The target is a DUF222 domain-containing protein from Mycobacteriaceae.

Target sequence: MATDRATIRTAYAALADALATVNSLDYTALPIEVLLELQSQRETMKCAAEAVDHQILAAAQTQATAKEIGAKDWPEVLHVRLRISREEARRRVRDTDNLGPRSAITGEALGPVWELVAAALAEGAINTEHVAVITNFFT

Starting binder: MSKIERQIEAAKAVVRRIKEAGGKDKELFKFYVKMLKQILIDIFADSDLTWEEKMKLIKRLKKEYKSR

Computed backbone of the complex, before any changes:
Amino acid sequence: MATDRATIRTAYAALADALATVNSLDYTALPIEVLLELQSQRETMKCAAEAVDHQILAAAQTQATAKEIGAKDWPEVLHVRLRISREEARRRVRDTDNLGPRSAITGEALGPVWELVAAALAEGAINTEHVAVITNFFT
Amino acid sequence: MSKIERQIEAAKAVVRRIKEAGGKDKELFKFYVKMLKQILIDIFADSDLTWEEKMKLIKRLKKEYKSR
């Protein structure tokens, strides 16, 4: 069952508020071990946020081809809209293809092609550098 | 035998079983490939290994995996 637009909007507003809060904090008085723990927590959240990107891009790809929205391919769509390098755009598209949700022609939900890697990234146990090495291992 | 050496020998055994199963037993092949993927994940998640040690292990395993 699809999440309605109002629910998504509320969740993203709450996330934006939380990010503004942590950006406003003064970290200079914290001991080093606490600072390093916060770095680890932030890295875990960064890795988990990749799963959100994969879901959004996979959904977009089911609704249109890149050509229908005026680009030669999906990396070009991301390159232009997000102002990221072409290489980063290609990485995000590749990671979405490998780690993102899929659907069978029948409409049945399929797990990611690389289900174990997708789960590990979403948990923050590995990061996108590790994903690249692992997926390249098998090519 | 050190932890690293045990890890590499276990991973090499999985690679050998992948090669033995290839073209013969589709379900067994899938099983061992899944095991190898988990081993690679565990290598990167391991806090006891440096990045250099992790990359050395992966390079040696990839050489084994691609050999015939």

All structures and binding outcomes here are computed, and none has been measured.

## Variant 1

The parent, meaning the best design so far, is initially the starting binder. Its Ile41, in helix 2, rests against the target's Leu116, Val117 and Ala120. How would Ile41→Ser change engagement with the target?

Prediction: It weakens engagement greatly. Ser41 only grazes the target's Val117, Ile126 and Ile134, and the binder's Ile58 loses its contacts, although Gln38 reaches the target's Leu116. A small polar side chain probably leaves this hydrophobic patch underfilled.

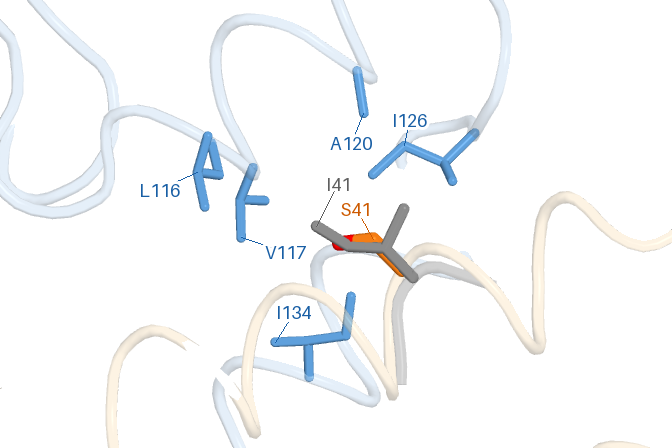
Ile41→Ser near Leu116, Val117 and Ala120, with the old side chain gray, the new one orange and target residues blue. Here and below, any dashes link polar atoms that lie close in one sampled model; only those that persist from model to model count as bonds in the text.

## Variant 2

The binder's Leu40 touches the target's Ile134, Phe137 and Phe138, while Lys62, in helix 3, touches Phe137 and hydrogen-bonds to the Asn136 backbone. True or false: Leu40→Phe with Lys62→Ile makes a weaker binder.

Prediction: True, it becomes much weaker. Phe40 keeps leucine's partners and Ile62 still meets Phe137, but the hydrogen bond disappears and the binder's Ile58 loses contact. Crowding by the ring, the missing bond or both could be responsible.

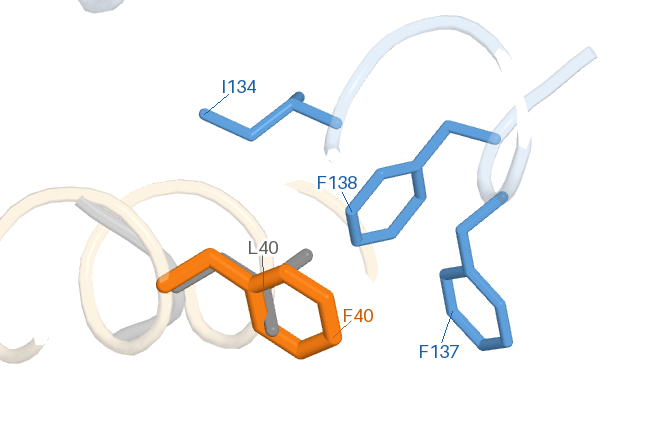
Leu40→Phe beside the target's Ile134, Phe137 and Phe138.

## Variant 3

The binder's Ala10, in helix 1, has no lasting contact with the target. Is Ala10→Glu a gain or a loss for binding?

Prediction: Seemingly neither, and the parent stays. Glu10 makes no lasting contact either, so the added charge probably lies too far away to matter.

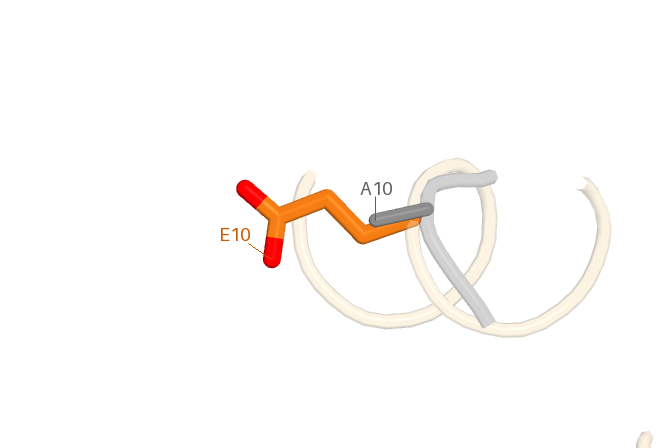
Ala10→Glu, with no target residue near enough to draw.

## Variant 4

The binder's Lys37 lies against the target's Trp114 and Phe138, and Ile41 against Leu116, Val117 and Ala120. How is binding affected by Lys37→Met with Ile41→Lys?

Prediction: Very negatively. Met37 shifts to the target's Leu116, Val117 and Ile134, and Lys41 forms a salt bridge with Glu123. The binder's Leu40 loses both target phenylalanines. The new charge pair apparently cannot make up for the disturbed hydrophobic packing, though neither mutation can be blamed alone.

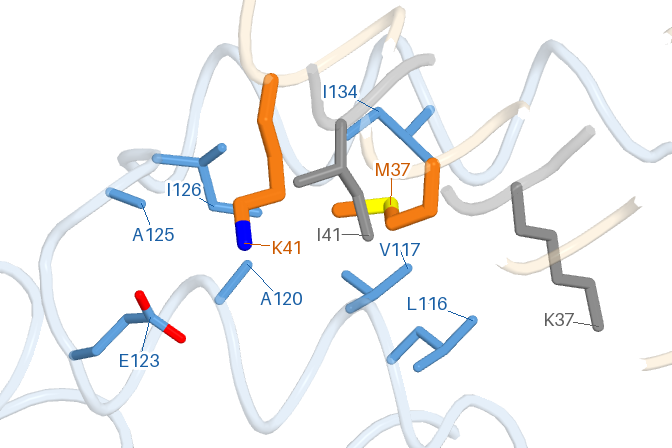
Lys37→Met and Ile41→Lys, with target residues including Leu116, Val117, Glu123 and Ile134.

## Variant 5

The binder's Ile41 covers the target's nonpolar Leu116, Val117 and Ala120. How would Ile41→Asn change engagement?

Prediction: It weakens engagement sharply, and no reliable binding arrangement emerges. Asparagine is close to isoleucine in size, which suggests that this site needs nonpolar character as well as bulk.

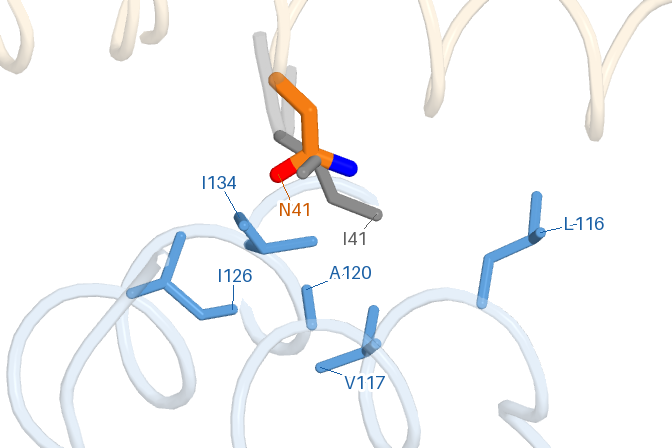
Ile41→Asn overlaid on the parent's pose, near the target's Leu116, Val117 and Ala120.

## Variant 6

The binder's Phe44, in helix 2, nestles against the target's His130, Val133 and Ile134. True or false: Phe44→Asp makes a weaker binder.

Prediction: True, far weaker, with the binder's placement left uncertain. Aspartate removes a broad nonpolar surface and would probably be costly to bury beside valine and isoleucine.

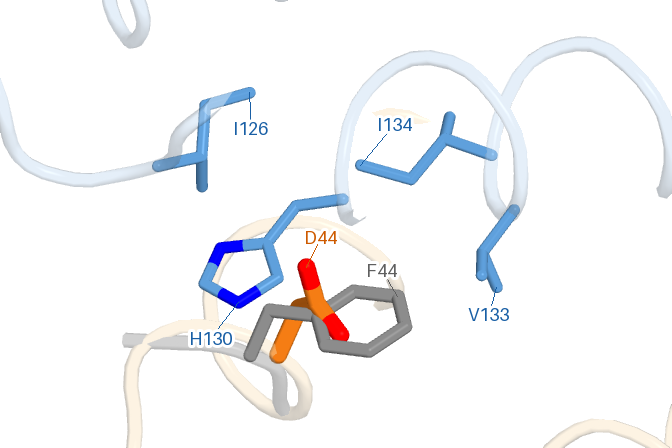
Phe44→Asp beside the target's Ile126, His130, Val133 and Ile134.

## Variant 7

The binder's Lys34 and Ile41 both touch the target's Leu116, and Ile41 also meets Val117 and Ala120. Would you call Lys34→Leu with Ile41→Glu a gain or a loss?

Prediction: Seemingly a large loss. Leu34 has no stable contact, while Glu41 lies against the target's Trp114 and Leu116 and hydrogen-bonds to the backbone of Glu115 and Leu116. The binder's Phe44 leaves His130 and Val133, and Leu40 leaves Ile134. The binder seems to shift, trading hydrophobic burial for polar contacts.

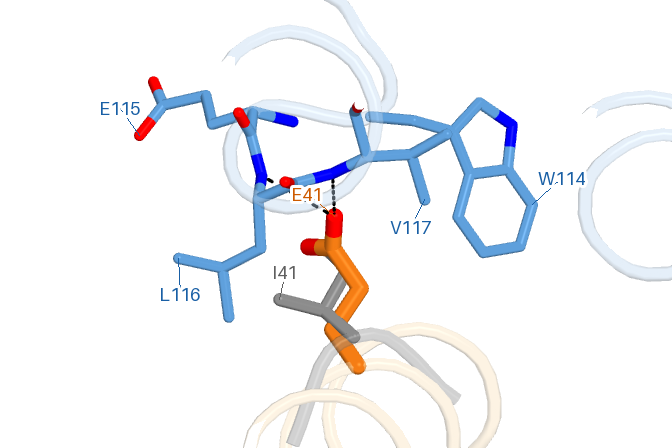
Ile41→Glu near the target's Trp114, Glu115, Leu116 and Val117, with the parent overlaid on the new pose.

## Variant 8

The binder's Leu36 touches the target's Phe137 and Phe138, Ile41 the patch around Val117, and Phe44 the patch around Val133. How is binding affected by combining Leu36→Arg, Ile41→Leu and Phe44→Arg?

Prediction: Very negatively, and the complex cannot be modelled reliably. Two arginines facing largely nonpolar surfaces are the likely cause, so this says little about leucine at position 41.

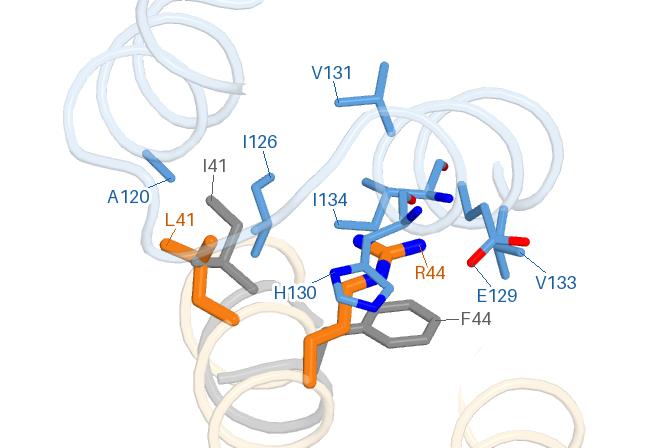
Ile41→Leu and Phe44→Arg overlaid on the parent's pose, near target residues including Ala120, His130, Val133 and Ile134.

## Variant 9

The binder's Leu40 sits among the target's Ile134, Phe137 and Phe138. How would Leu40→Arg change engagement?

Prediction: It weakens engagement severely, leaving no dependable placement. A long, charged side chain probably cannot stay hydrated in this hydrophobic cluster.

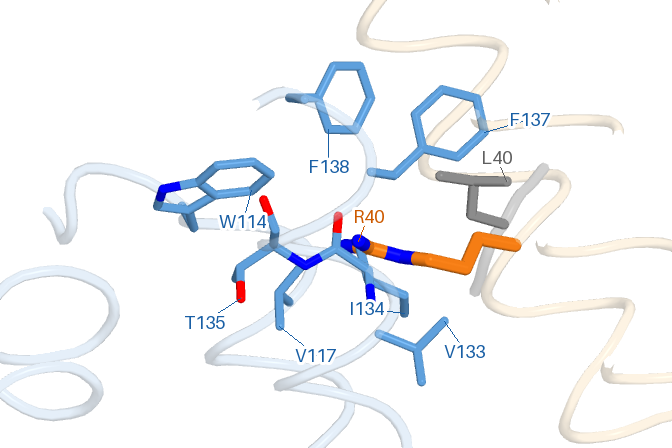
Leu40→Arg overlaid on the parent's pose, near target residues including Ile134, Phe137 and Phe138.

## Variant 10

The binder's Ala45, in helix 2, just brushes Ala125 in a target loop. True or false: Ala45→Ile makes a weaker binder.

Prediction: False, it becomes stronger, and this variant is the new parent. Ile45 makes firm contact with Ala125. The larger side chain plausibly closes a gap, extending the nonpolar interface without displacing the existing contacts.

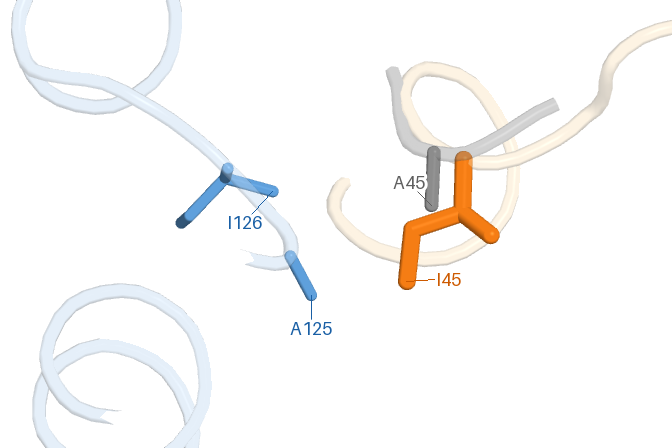
Ala45→Ile beside the target's Ala125 and Ile126.

## Variant 11

In the parent carrying Ile45, Phe44 faces the target's His130, Val133 and Ile134. Is Phe44→Arg a gain or a loss?

Prediction: Seemingly a heavy loss, with no trustworthy model of the complex. Arginine and aspartate each do badly here, suggesting that the site disfavors charge of either sign.

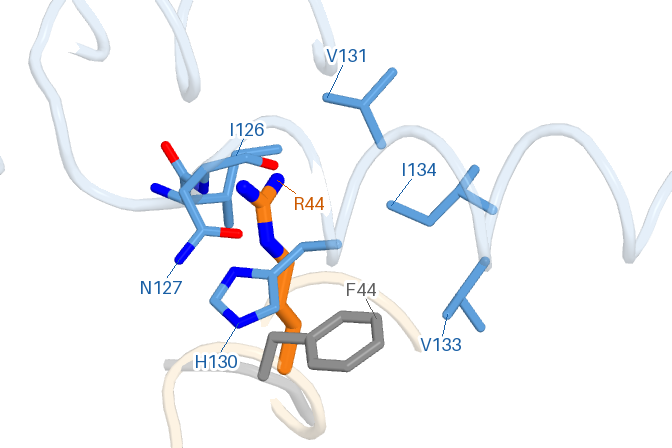
Phe44→Arg overlaid on the parent's pose, near target residues including His130, Val133 and Ile134.

## Variant 12

The binder's Gln38, in helix 2, only skims the target's Leu116. How is binding affected by Gln38→Asn?

Prediction: Negatively, though less so than in the earlier losses. Asn38 actually makes fuller contact with Leu116, so the contacts do not explain the result. Asparagine's poorer tendency to form helices may contribute.

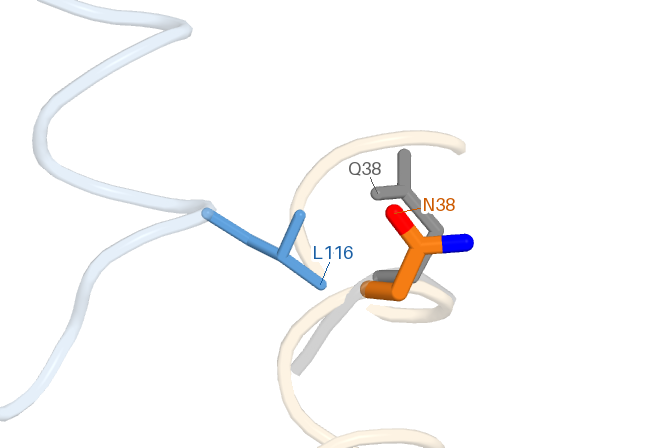
Gln38→Asn beside the target's Leu116.

## Variant 13

The binder's Leu40 spans the target's Ile134, Phe137 and Phe138. How would Leu40→Ser change engagement?

Prediction: It weakens engagement greatly. Ser40 retains only Ile134. The binder's Ile58 also loses Phe137, and Lys62 loses its hydrogen bond to the target's Asn136 backbone. Leucine's bulk apparently both fills the site and helps keep helix 3 seated.

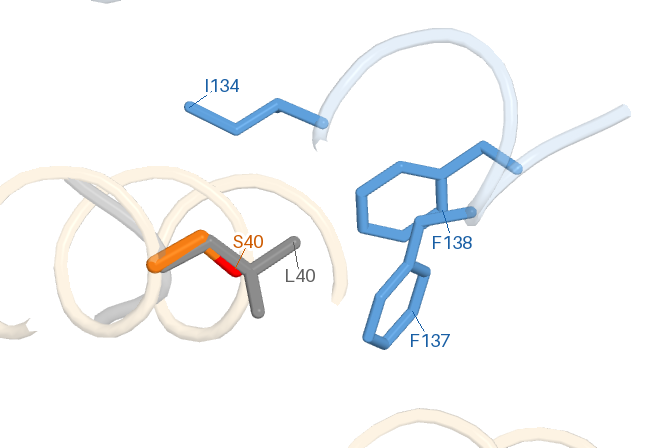
Leu40→Ser beside the target's Ile134, Phe137 and Phe138.

## Variant 14

The binder's Lys37 runs alongside the target's Trp114 and Phe138. True or false: Lys37→Arg makes a weaker binder.

Prediction: False; binding hardly shifts, and the parent is kept. Arg37 holds both aromatic partners and adds the target's Val117. Both side chains are long and positively charged, so they probably serve much the same role.

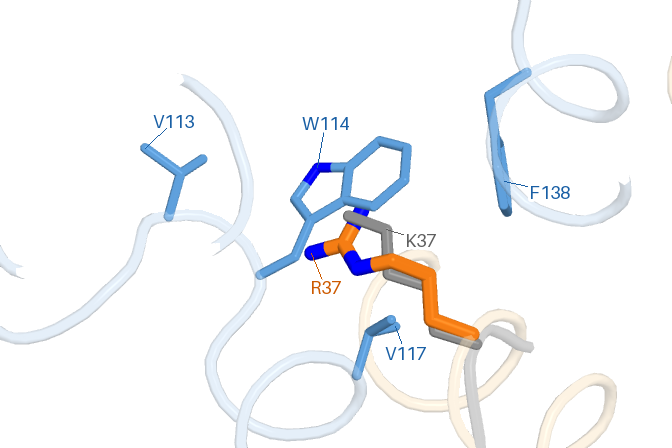
Lys37→Arg near the target's Val113, Trp114, Val117 and Phe138.

## Variant 15

The binder's Lys37 meets the target's Trp114 and Phe138, Gln38 skims Leu116, and Ile41 covers the patch around Val117. Is the combination of Lys37→Trp, Gln38→Phe and Ile41→Phe a gain or a loss?

Prediction: Seemingly a large loss, and the binder's position becomes uncertain. Three bulky aromatics so close together may overcrowd the interface, though their separate effects are unknown.

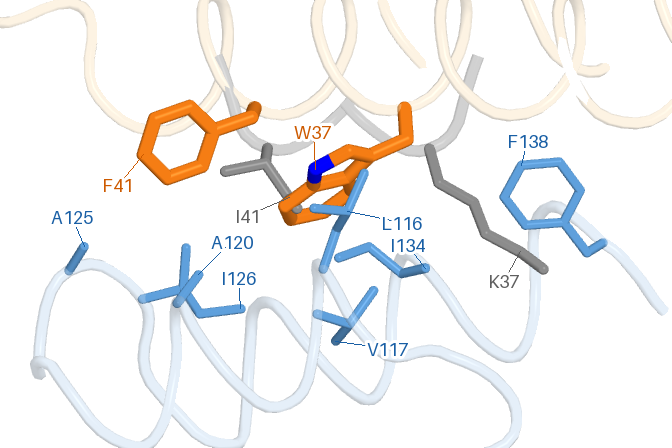
Lys37→Trp and Ile41→Phe, with target residues including Leu116, Val117, Ile134 and Phe138.

## Variant 16

The binder's Val33, in helix 2, grazes the target's Phe138, while Phe44 contacts His130, Val133 and Ile134. How is binding affected by Val33→Met with Phe44→Leu?

Prediction: Positively, and both mutations pass into the new parent. Met33 settles against Phe138, and Leu44 keeps His130 and Ile134. The binder's Trp51 gains Val133 and Lys37 gains Val117, although Ile45 loses Ala125. Methionine's reach and leucine's smaller nonpolar shape may allow a closer fit, but the credit cannot be divided.

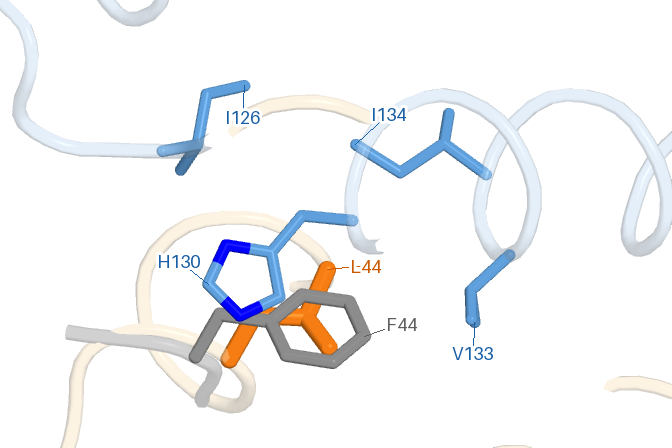
Phe44→Leu beside the target's Ile126, His130, Val133 and Ile134.

## Variant 17

In this parent, Lys34 touches the target's Leu116 and forms a salt bridge with Glu115. How would Lys34→Ile change engagement?

Prediction: It leaves engagement essentially unchanged, so Lys34 stays. Ile34 keeps Leu116 and gives up the salt bridge. That charge pair may add little, or the nonpolar contact may offset its loss.

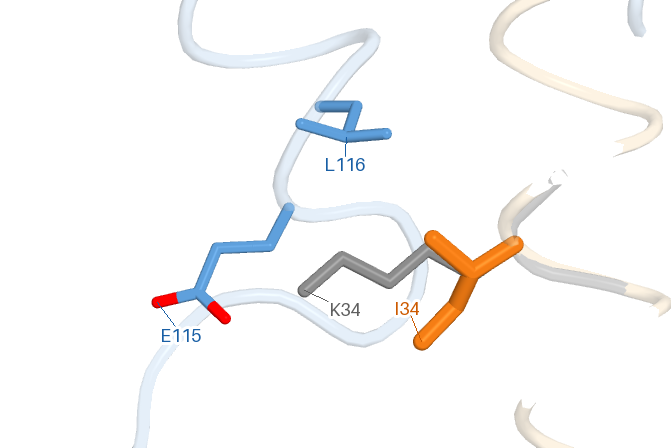
Lys34→Ile beside the target's Glu115 and Leu116.

## Variant 18

The binder's Lys37 touches the target's Trp114, Val117 and Phe138, while Val15 in helix 1 and Ser47 in a loop have no lasting target contact. True or false: combining Val15→Ile, Lys37→His and Ser47→Pro makes a weaker binder.

Prediction: False, it becomes stronger, and all three mutations are carried forward. His37 keeps lysine's partners, while Ile15 and Pro47 stay off the interface. The binder's Leu44 gains Val133, Lys34 lies closer against Glu115, and Lys66 hydrogen-bonds to the Phe138 backbone, though Gln38 loses Leu116. Histidine's ring may suit its aromatic neighbors, or the other mutations may steady the fold; no variant separates these possibilities.

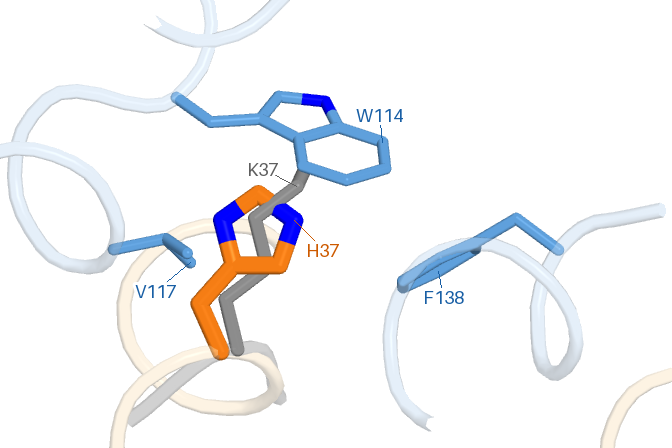
Lys37→His beside the target's Trp114, Val117 and Phe138.

## Variant 19

The binder's Ile41 touches the target's Leu116 and Val117, while in helix 3 Ile58 meets Val133 and Leu61 meets Phe137. Are Ile41→Thr, Ile58→Leu and Leu61→Gln together a gain or a loss?

Prediction: Seemingly a large loss. Gln61 still meets Phe137, but Thr41 only brushes Val117 and its neighbors, and Leu58 only brushes Val133 and Phe137. The loosening at position 41 resembles that with serine and probably contributes, though the other mutations may share the blame.

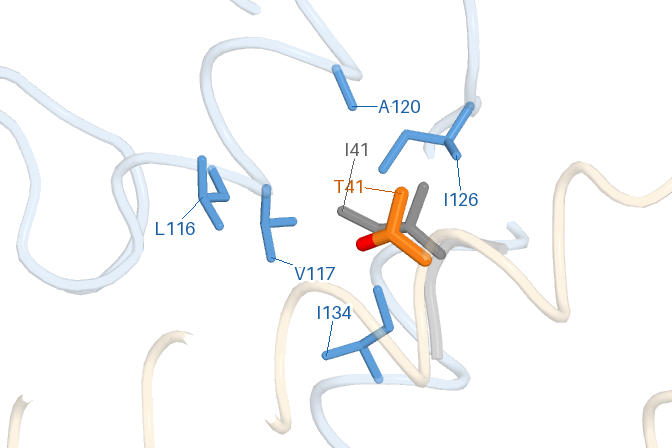
Ile41→Thr near the target's Leu116, Val117, Ala120, Ile126 and Ile134.

## What the predictions favor

The best design is variant 18, carrying Val15→Ile, Val33→Met, Lys37→His, Phe44→Leu, Ala45→Ile and Ser47→Pro. Its interface is modelled with confidence, and it is predicted to bind far better than the starting binder.

Final binder: MSKIERQIEAAKAVIRRIKEAGGKDKELFKFYMKMLHQILIDILIDPDLTWEEKMKLIKRLKKEYKSR

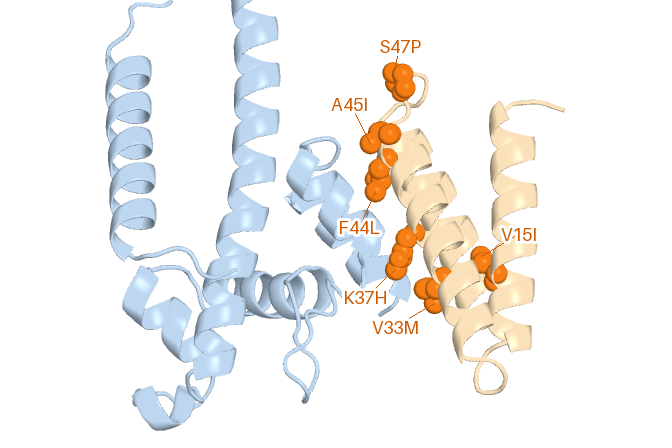
The final complex, with the target pale blue, the binder pale orange and side chains that differ from the start as orange spheres.

The predictions favor medium-sized hydrophobic side chains at the center of binder helix 2: Leu40 against the target's Ile134, Phe137 and Phe138, Ile41 against Leu116 and Val117, and Leu44 against His130, Val133 and Ile134, where phenylalanine also serves. Leu36 and Met33 add nonpolar cover around Phe138. Isoleucine is favored over alanine at position 45, although its contact with the target's Ala125 does not persist.

Binder helix 3 completes the modelled interface. Trp51, Met55 and Ile58 surround the target's Val133, Leu61 and Tyr65 meet Phe137, and Lys62 and Lys66 hydrogen-bond to the target's backbone at Asn136, Phe138 and Thr139. Elsewhere there is more freedom, with binder position 34 accepting lysine or isoleucine and position 37 accepting lysine, arginine or histidine.

The predictions argue against charged or small polar side chains at binder positions 40, 41 and 44, against asparagine at 38, and against crowding helix 2 with several large aromatics. New salt bridges or hydrogen bonds are not expected to compensate for losing the hydrophobic center.